# Redesigning an antibody against a FeoA-like protein

The target was the ferrous iron transporter FeoA-like domain-containing protein from unclassified Gammaproteobacteria.

Target sequence: MTLAELKKDQKARIKKINLENPNMIRLMILGLVEDAEIGFISASLGGDPIEFDLYGSAISLRKSEAQEFQVEII

Starting antibody Fv, with heavy chain (HC) and light chain (LC) each numbered sequentially: VH: EVQLVESGGVVVQPGGSLRLSCAASGFIFRISGMSWVRQAPGKGLEWVSLILGGGDTSYYADSVKGRFTISRDNSKNSLYLQMSSLRAEDTALYYCASRSYTLRPGYYKVEQVWGKGTTVTVSS VL: DIQMTQSPSSLSASVGDRVTITCQASQVVDSFLNWYQQKPGKAPKLLIYDADTLETGVPSRFSGSGSGTDFTFTISSLQPEDIATYYCQQIKSTTRTFGPGTKVDIK

In silico complex, binder last:
């Protein structure tokens, strides 16, 4: 599943990142890397953007960005 | 260059305590998950512990849970393993390891990095 | 913890032989499985991640396959420098357990 599919009360671990998208480097610098644990906070109308908890900080991703992260529910 | 250097391994008595250190350089430490892996003499690899980049989330092998504490200081690029209630079976070469990231605009490199290890001997 | 087993525990083969090592997990780990090479006196080296993907700089004679609980590591043509112990490791769960290792020698 992808990070874009994360729902309320779910937390996930990042397993794989699509590095062919150069925008992902900026997100990785923020901490969205393999093994990072990330939680769902909220989604805007239409499910875009989506707000996530990363190490106690809120980070907002476009759905298209979140789709580039393969995750596992933990 | 990407490098991990362990230190602090010594001979210690059963029931004793010891803190291991791992100094990191050449990669973005704060975002990289860090692990300890040990290898008893003549034996296989045993995963010990993992701490995530934020430093608030850590995991332990059952064999060390409650006795060992992993921690990190991202301002010093340093990883630690506080060991207590040491037993003879904790005798091993202790490696630190990471999936390390070198990231900048238009460039990335991801690699698995291991130190040379530091030896802990638990003996009376 | 997820227990990992490997088969065989050791083997001897000739240069040029195809070598196959298997790894089995006690629970489903999907494709979250790594293979490592450890030469005597050295730190382990990652060869394969995600069960089948070669790490950068790893020779193409190494390969991995499998998913779920059963995994295979193959050296298509054994070379003298491949003398080592090979370990699988699952990274599905929070406890990243290794297999017991397979020692590969040249006869």
């Amino acid at each position: 599943m992808t990070l874009a599919e994360l729902k309320k009360d779910q937390k996930a671990r990042i397993k794989k990142i699509n590095l062919e998208n150069p925008n992902m480097i900026r997100l990785m610098i923020l901490g969205l890397v393999e093994d990072a644990e990330i939680g769902f906070i909220s989604a805007s109308l239409g499910g875009d953007p989506i707000e996530f908890d990363l190490y106690g900080s809120a980070i907002s991703l476009r759905k298209s960005e979140a789709q580039e992260f393969q995750v596992e529910i933990i | 260059e990407v490098q991990l250097v362990e230190s602090g391994g010594v001979v210690v008595q059963p029931g004793g305590s010891l803190r291991l250190s791992c100094a990191a350089s050449g990669f973005i430490f704060r975002i990289s998950g860090m692990s300890w892996v040990r290898q008893a003499p003549g034996k296989g690899l045993e995963w010990v512990s993992l701490i995530l980049g934020g430093g608030d989330t850590s995991y332990y092998a059952d064999s060390v849970k409650g006795r060992f504490t992993i921690s990190r200081d991202n301002s010093k690029n340093s990883l630690y393993l506080q060991m207590s209630s040491l037993r003879a079976e904790d005798t091993a070469l202790y490696y630190c390891a990471s999936r390390s990231y070198t990231l900048r605009p238009g460039y990335y490199k991801v690699e698995q990095v291991w130190g040379k290890g530091t030896t802990v001997t638990v003996s009376s | 913890d997820i227990q990992m087993t490997q088969s065989p525990s050791s083997l001897s083969a000739s240069v040029g032989d195809r070598v196959t090592i298997t790894c089995q997990a006690s629970q489903v780990v999907d494709s979250f499985l790594n293979w490592y090479q450890q030469k005597p006196g050295k730190a382990p080296k990652l060869l394969i991640y995600d069960a089948d993907t070669l790490e950068t700089g790893v020779p193409s004679r190494f390969s991995g396959s499998g998913s779920g609980t059963d995994f295979t590591f193959t050296i298509s043509s054994l070379q003298p420098e491949d003398i080592a112990t090979y370990y699988c490791q699952q990274i599905k769960s929070t406890t990243r357990t290794f297999g017991p290792g397979t020692k590969v020698d040249i006869k």

Every structure here was predicted, and every outcome came from scoring those models rather than from measurement.

## Round 1: HC L to V at position 52, G to R at 53 and Y to N at 108; LC F to Y at 32

Predicted binding was essentially unchanged by these four replacements. HC V52 lay against target D35 instead of E37 and Y55, while the long HC R53 reached target G31, V33 and Y55. HC N108 added a hydrogen bond to the target's L19 backbone, and LC Y32 added one to target E72. The extra contacts brought no net benefit, so the starting design remained the parent sequence.

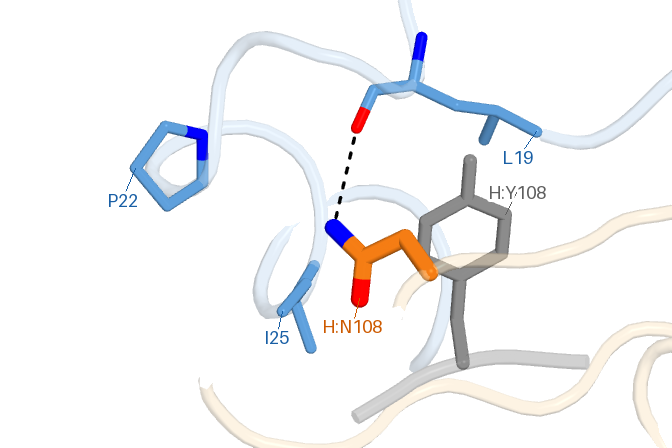
HC Y to N at position 108 near target L19, P22 and I25, with the old side chain gray, the new one orange and target residues blue. Here and below, any dashes link polar atoms that lie close in one sampled model; the text counts only contacts that most of the models share.

## Round 2: LC K to Y at position 92

The modelled interface improved, and this variant became the parent sequence. The lysine had formed a salt bridge with target E72, whereas the tyrosine hydrogen-bonded through its backbone to target K15. Since that bond needs no particular side chain, tyrosine may have helped by changing how the loop sat.

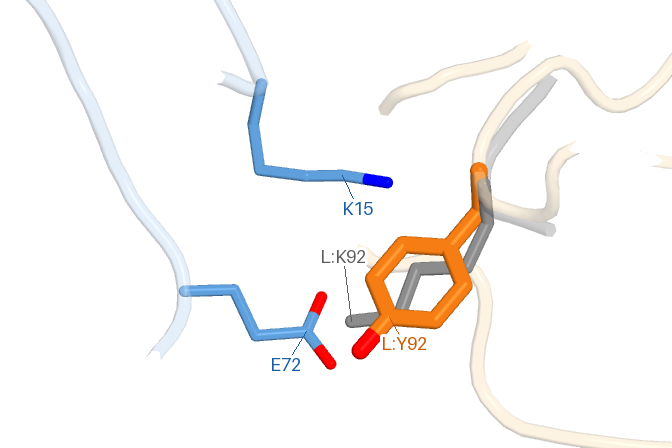
LC K to Y at position 92 near target K15 and E72, with the old binder laid onto the new pose.

## Round 3: HC Y to L at position 59, R to L at 99 and L to Y at 103; LC Y to I at 92

This variant was far inferior by the score and was dropped. In the parent sequence, HC R99 paired with target E34, HC L103 rested on target I25, and HC Y59 only grazed the surface. Leucine cannot make that salt bridge, a plausible cost, but the variant had no reliable placement and no single replacement could be blamed.

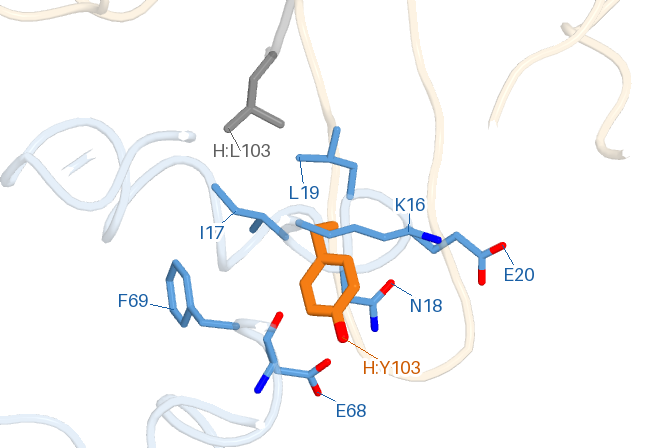
HC L to Y at position 103, overlaid on the earlier pose, with target K16 through E20, E68 and F69.

## Round 4: HC Y to R at position 59; LC D to E at 50

The pair was computed to be about neutral, leaving the parent sequence as it was. HC R59 merely brushed target E37. LC E50 preserved the salt bridge to target K16 but brought its negative charge near target E34, perhaps offsetting new hydrogen bonds from HC T57 and Y101.

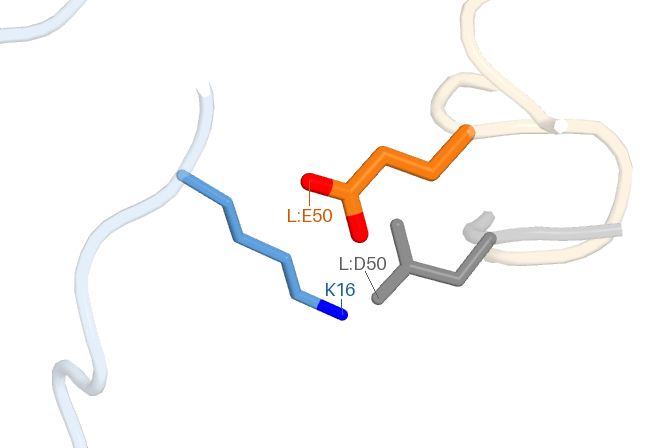
LC D to E at position 50 beside target K16.

## Round 5: HC L to W at position 52; LC Y to F at 92

Predicted binding was greatly reduced, and neither replacement was kept. HC L52 had sat against target D35, and the LC Y92 backbone had bonded to target K15. Tryptophan's bulk or the missing tyrosine hydroxyl might have mattered, but the new pose was too uncertain to tell.

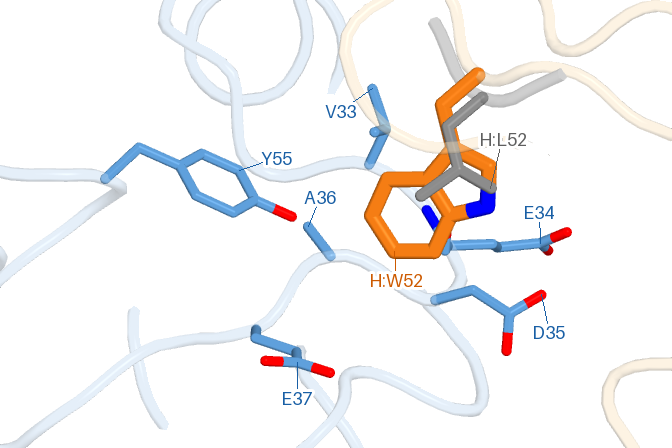
HC L to W at position 52, overlaid on the earlier pose, with target V33 through E37 and Y55.

## Round 6: HC R to L at position 30, G to I at 53 and L to T at 103; LC Y to Q at 92

The modelled interface deteriorated sharply, so the parent sequence stood. The original residues had met target I29, V33, I25 and K15, respectively, the glycine only lightly. With no dependable model of the new complex, contacts could not explain the decline.

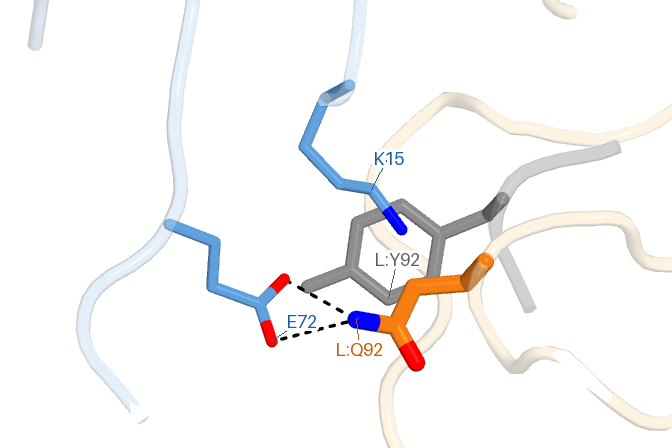
LC Y to Q at position 92 with target K15 and E72.

## Round 7: HC G to N at position 33; LC T to V at 94

This design was expected to be a much stronger binder and became the parent sequence. Where glycine had made no lasting contact, HC N33 hydrogen-bonded to the backbone of target E34, a job that suits a short amide. LC V94 settled against target D35, which threonine had only skimmed. Either replacement, or both, could have supplied the gain.

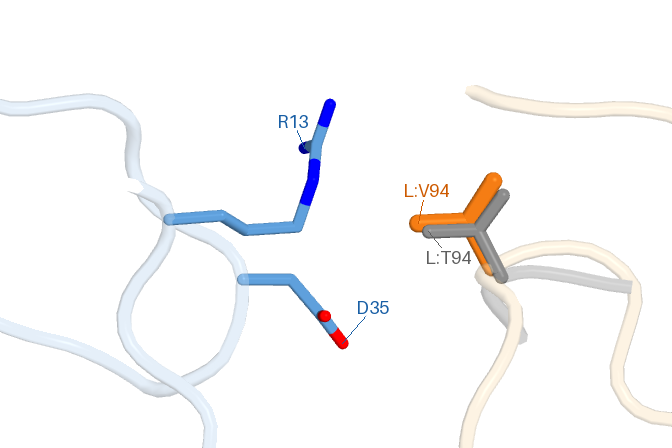
LC T to V at position 94 beside target R13 and D35.

## Round 8: HC G to A at position 53

Alanine was computed to be unfavorable and was not retained. Its methyl group pressed on target V33, which glycine had hardly reached. The added contact did not explain the loss; the loop may have benefited from glycine's backbone freedom.

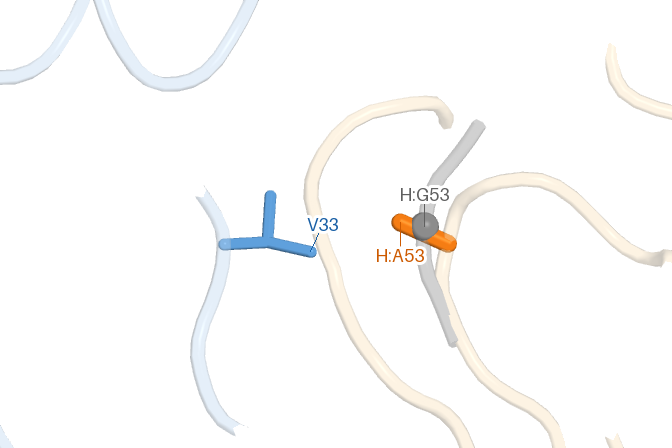
HC G to A at position 53 beside target V33.

## Round 9: LC F to Y at position 32

Predicted binding was sharply reduced, and phenylalanine stayed. It had lain against target K15 and K16, while tyrosine kept only K15. The pose also shifted, moving HC I31 from target I25 and M28 to G31, and HC L52 from target D35 to E37. Losing that hydrophobic packing may have been the main cost.

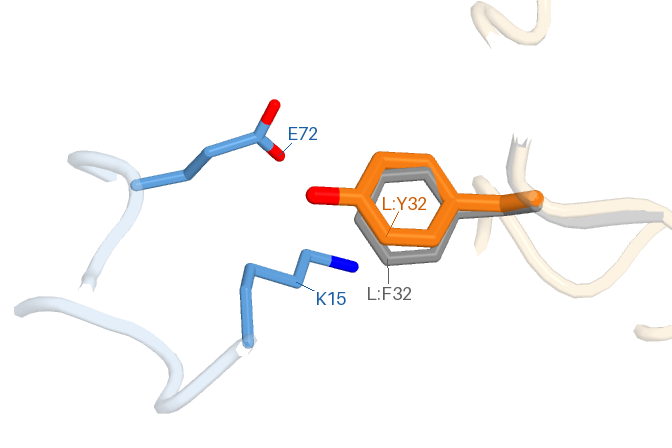
LC F to Y at position 32 near target K15 and E72, with the old binder laid onto the new pose.

## Round 10: HC N to G at position 33, G to S at 53 and V to P at 110; LC Y to K at 92

By the score, this combination was far inferior, and it was set aside. HC G33 lost the bond to the target's E34 backbone, HC S53 leaned on target V33, and HC P110 kept contact with target L19. LC K92 traded tyrosine's hydrogen bond to target E72 for a salt bridge. Undoing two earlier replacements probably contributed, as might the loss of HC Y101 packing against target I25.

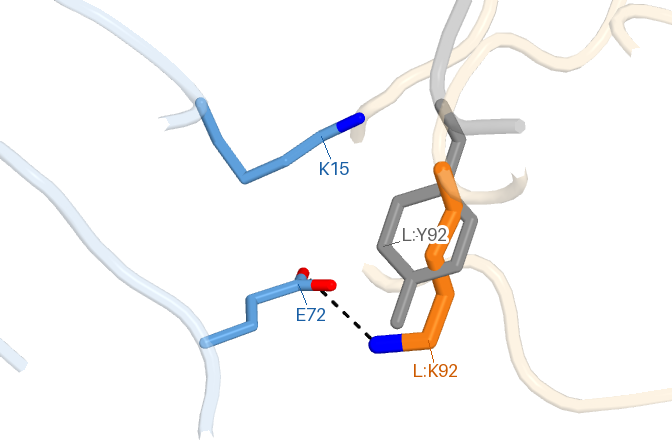
LC Y to K at position 92 with target K15 and E72.

## Round 11: HC Y to Q at position 101; LC Y to K at 92

The result was expected to be a much weaker binder and was discarded. The HC Y101 ring had covered target L19, I25 and M28, whereas the smaller, polar glutamine met V33 in a shifted pose. LC K92 paired with target E72 but lost K15. HC I31 also left target I25 and M28, again suggesting that this hydrophobic patch mattered.

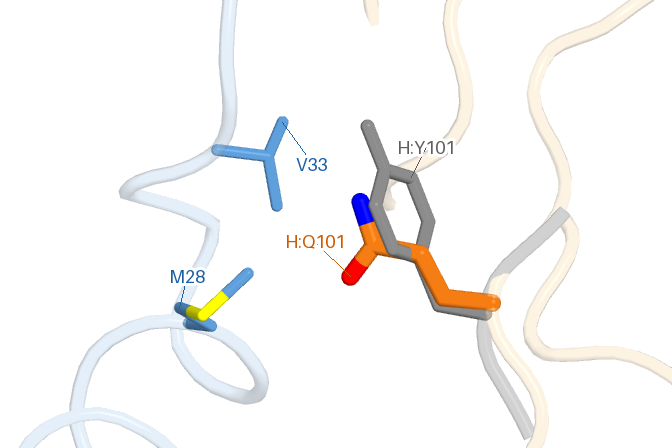
HC Y to Q at position 101 near target M28 and V33, with the old binder laid onto the new pose.

## Round 12: HC D to G at position 56 and P to G at 105; LC F to Y at 32 and I to T at 91

Predicted binding was improved, and all four replacements entered the parent sequence. LC Y32 gave up target K16 but hydrogen-bonded to E72, and the LC T91 backbone bonded to target K15, which isoleucine had only grazed. Neither HC position made steady target contact before or after. The same tyrosine had been costly alone in round 9, so its companions apparently accommodated it or outweighed it.

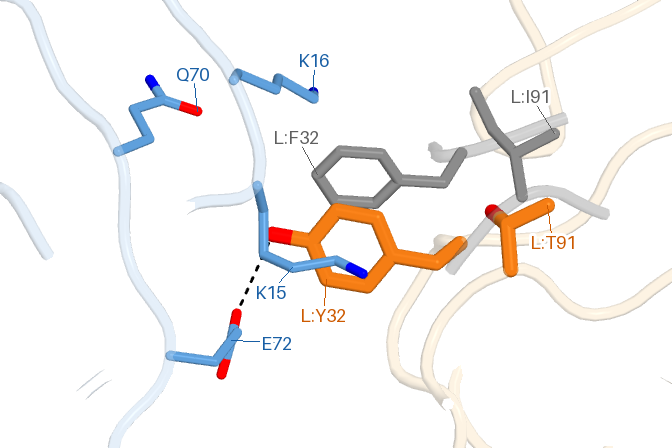
LC F to Y at position 32 and I to T at position 91, with target K15, K16, Q70 and E72.

## Round 13: HC Y to L at position 108

The modelled interface held roughly level, so tyrosine remained. Its ring had rested on target P22 and I25; leucine touched L19 and I25 and formed a backbone-to-backbone hydrogen bond with L19. Both side chains seemed able to cover this nonpolar surface.

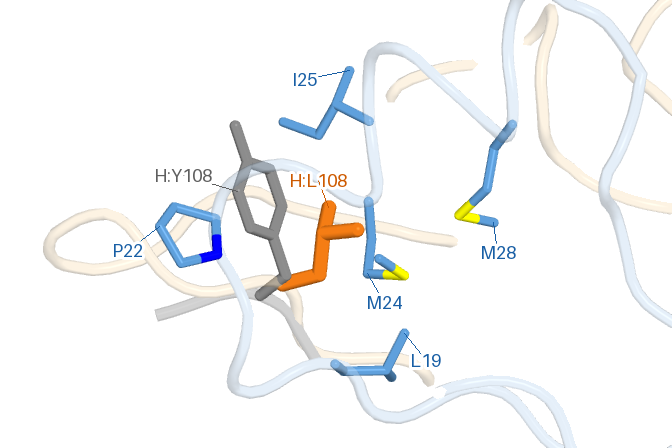
HC Y to L at position 108 among target L19, P22, M24, I25 and M28.

## Round 14: HC G to A at position 53

In the newer parent sequence, alanine was again inferior by the score and was left out. It made closer contact with target V33 than glycine had, but HC R30 lost target I29 and HC Y101 lost its hydrogen bond to target E34. The methyl group may have nudged other contacts out of place.

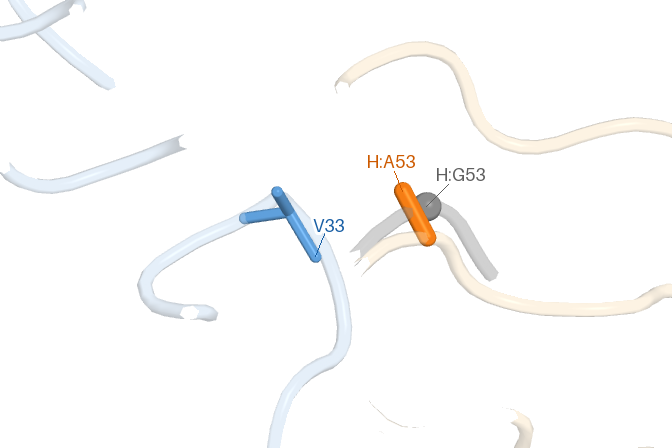
HC G to A at position 53 next to target V33.

## Round 15: HC I to L at position 31, L to N at 52 and G to E at 53; LC V to I at 94

These replacements were computed to be highly unfavorable, and none was adopted. HC I31 had spanned target I25, M28 and I29, while HC L52 and LC V94 lay against target D35. A glutamate near the target's acidic stretch might have been repelled, but no trustworthy pose emerged to support that idea.

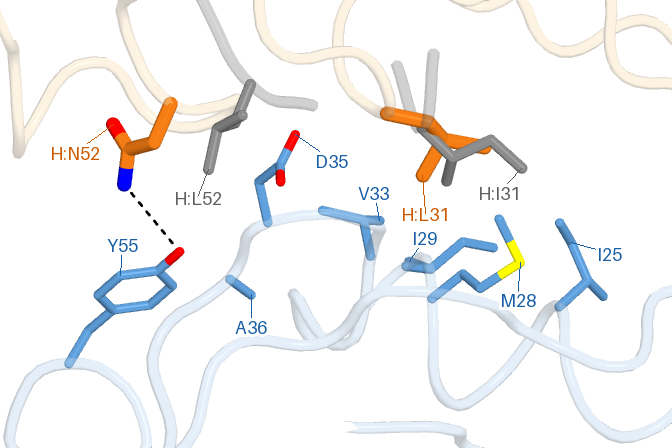
HC I to L at position 31 and L to N at position 52, with target I25, M28, I29, V33, D35, A36 and Y55.

## The final design and what the target wants

The best design came from round 12 and was far superior to the start by the score. It carried HC N33, G56 and G105, together with LC Y32, T91, Y92 and V94.

Final sequence: VH: EVQLVESGGVVVQPGGSLRLSCAASGFIFRISNMSWVRQAPGKGLEWVSLILGGGGTSYYADSVKGRFTISRDNSKNSLYLQMSSLRAEDTALYYCASRSYTLRGGYYKVEQVWGKGTTVTVSS VL: DIQMTQSPSSLSASVGDRVTITCQASQVVDSYLNWYQQKPGKAPKLLIYDADTLETGVPSRFSGSGSGTDFTFTISSLQPEDIATYYCQQTYSVTRTFGPGTKVDIK

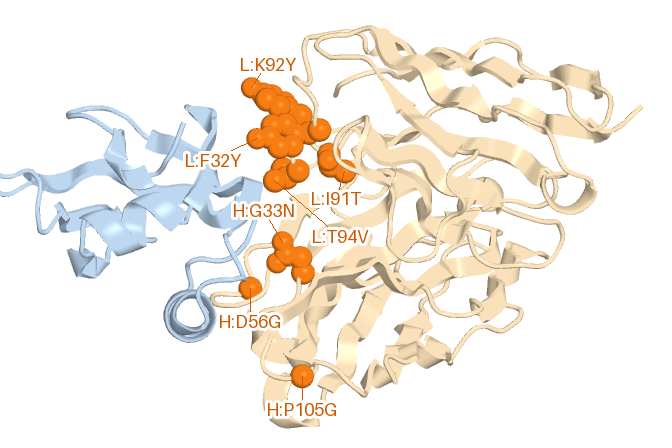
The final complex, with the target pale blue, the binder pale orange and side chains that differ from the start as orange spheres.

The predictions favored nonpolar or aromatic cover for target L19, P22, I25, M28 and I29, supplied by HC I31, Y101, Y108 and V110, with leucine about as good at HC 108. At target E34 and D35, the favored design combined positive charges from HC R99 and LC R96, an amide at HC 33 and modest aliphatic side chains at HC 52 and LC 94. Around target K15, K16 and E72, it used backbone hydrogen bonds from LC 91 and 92, an acid at LC 50 and aromatic rings at LC 32 and 92. Many of these residues were never tested individually.

The single replacements argued against lysine in place of LC Y92, alanine in place of HC G53, and tyrosine at LC 32 without accompanying changes. More broadly, the predictions disfavored shifts that pulled HC I31 off target I25 and M28, even when new contacts formed elsewhere.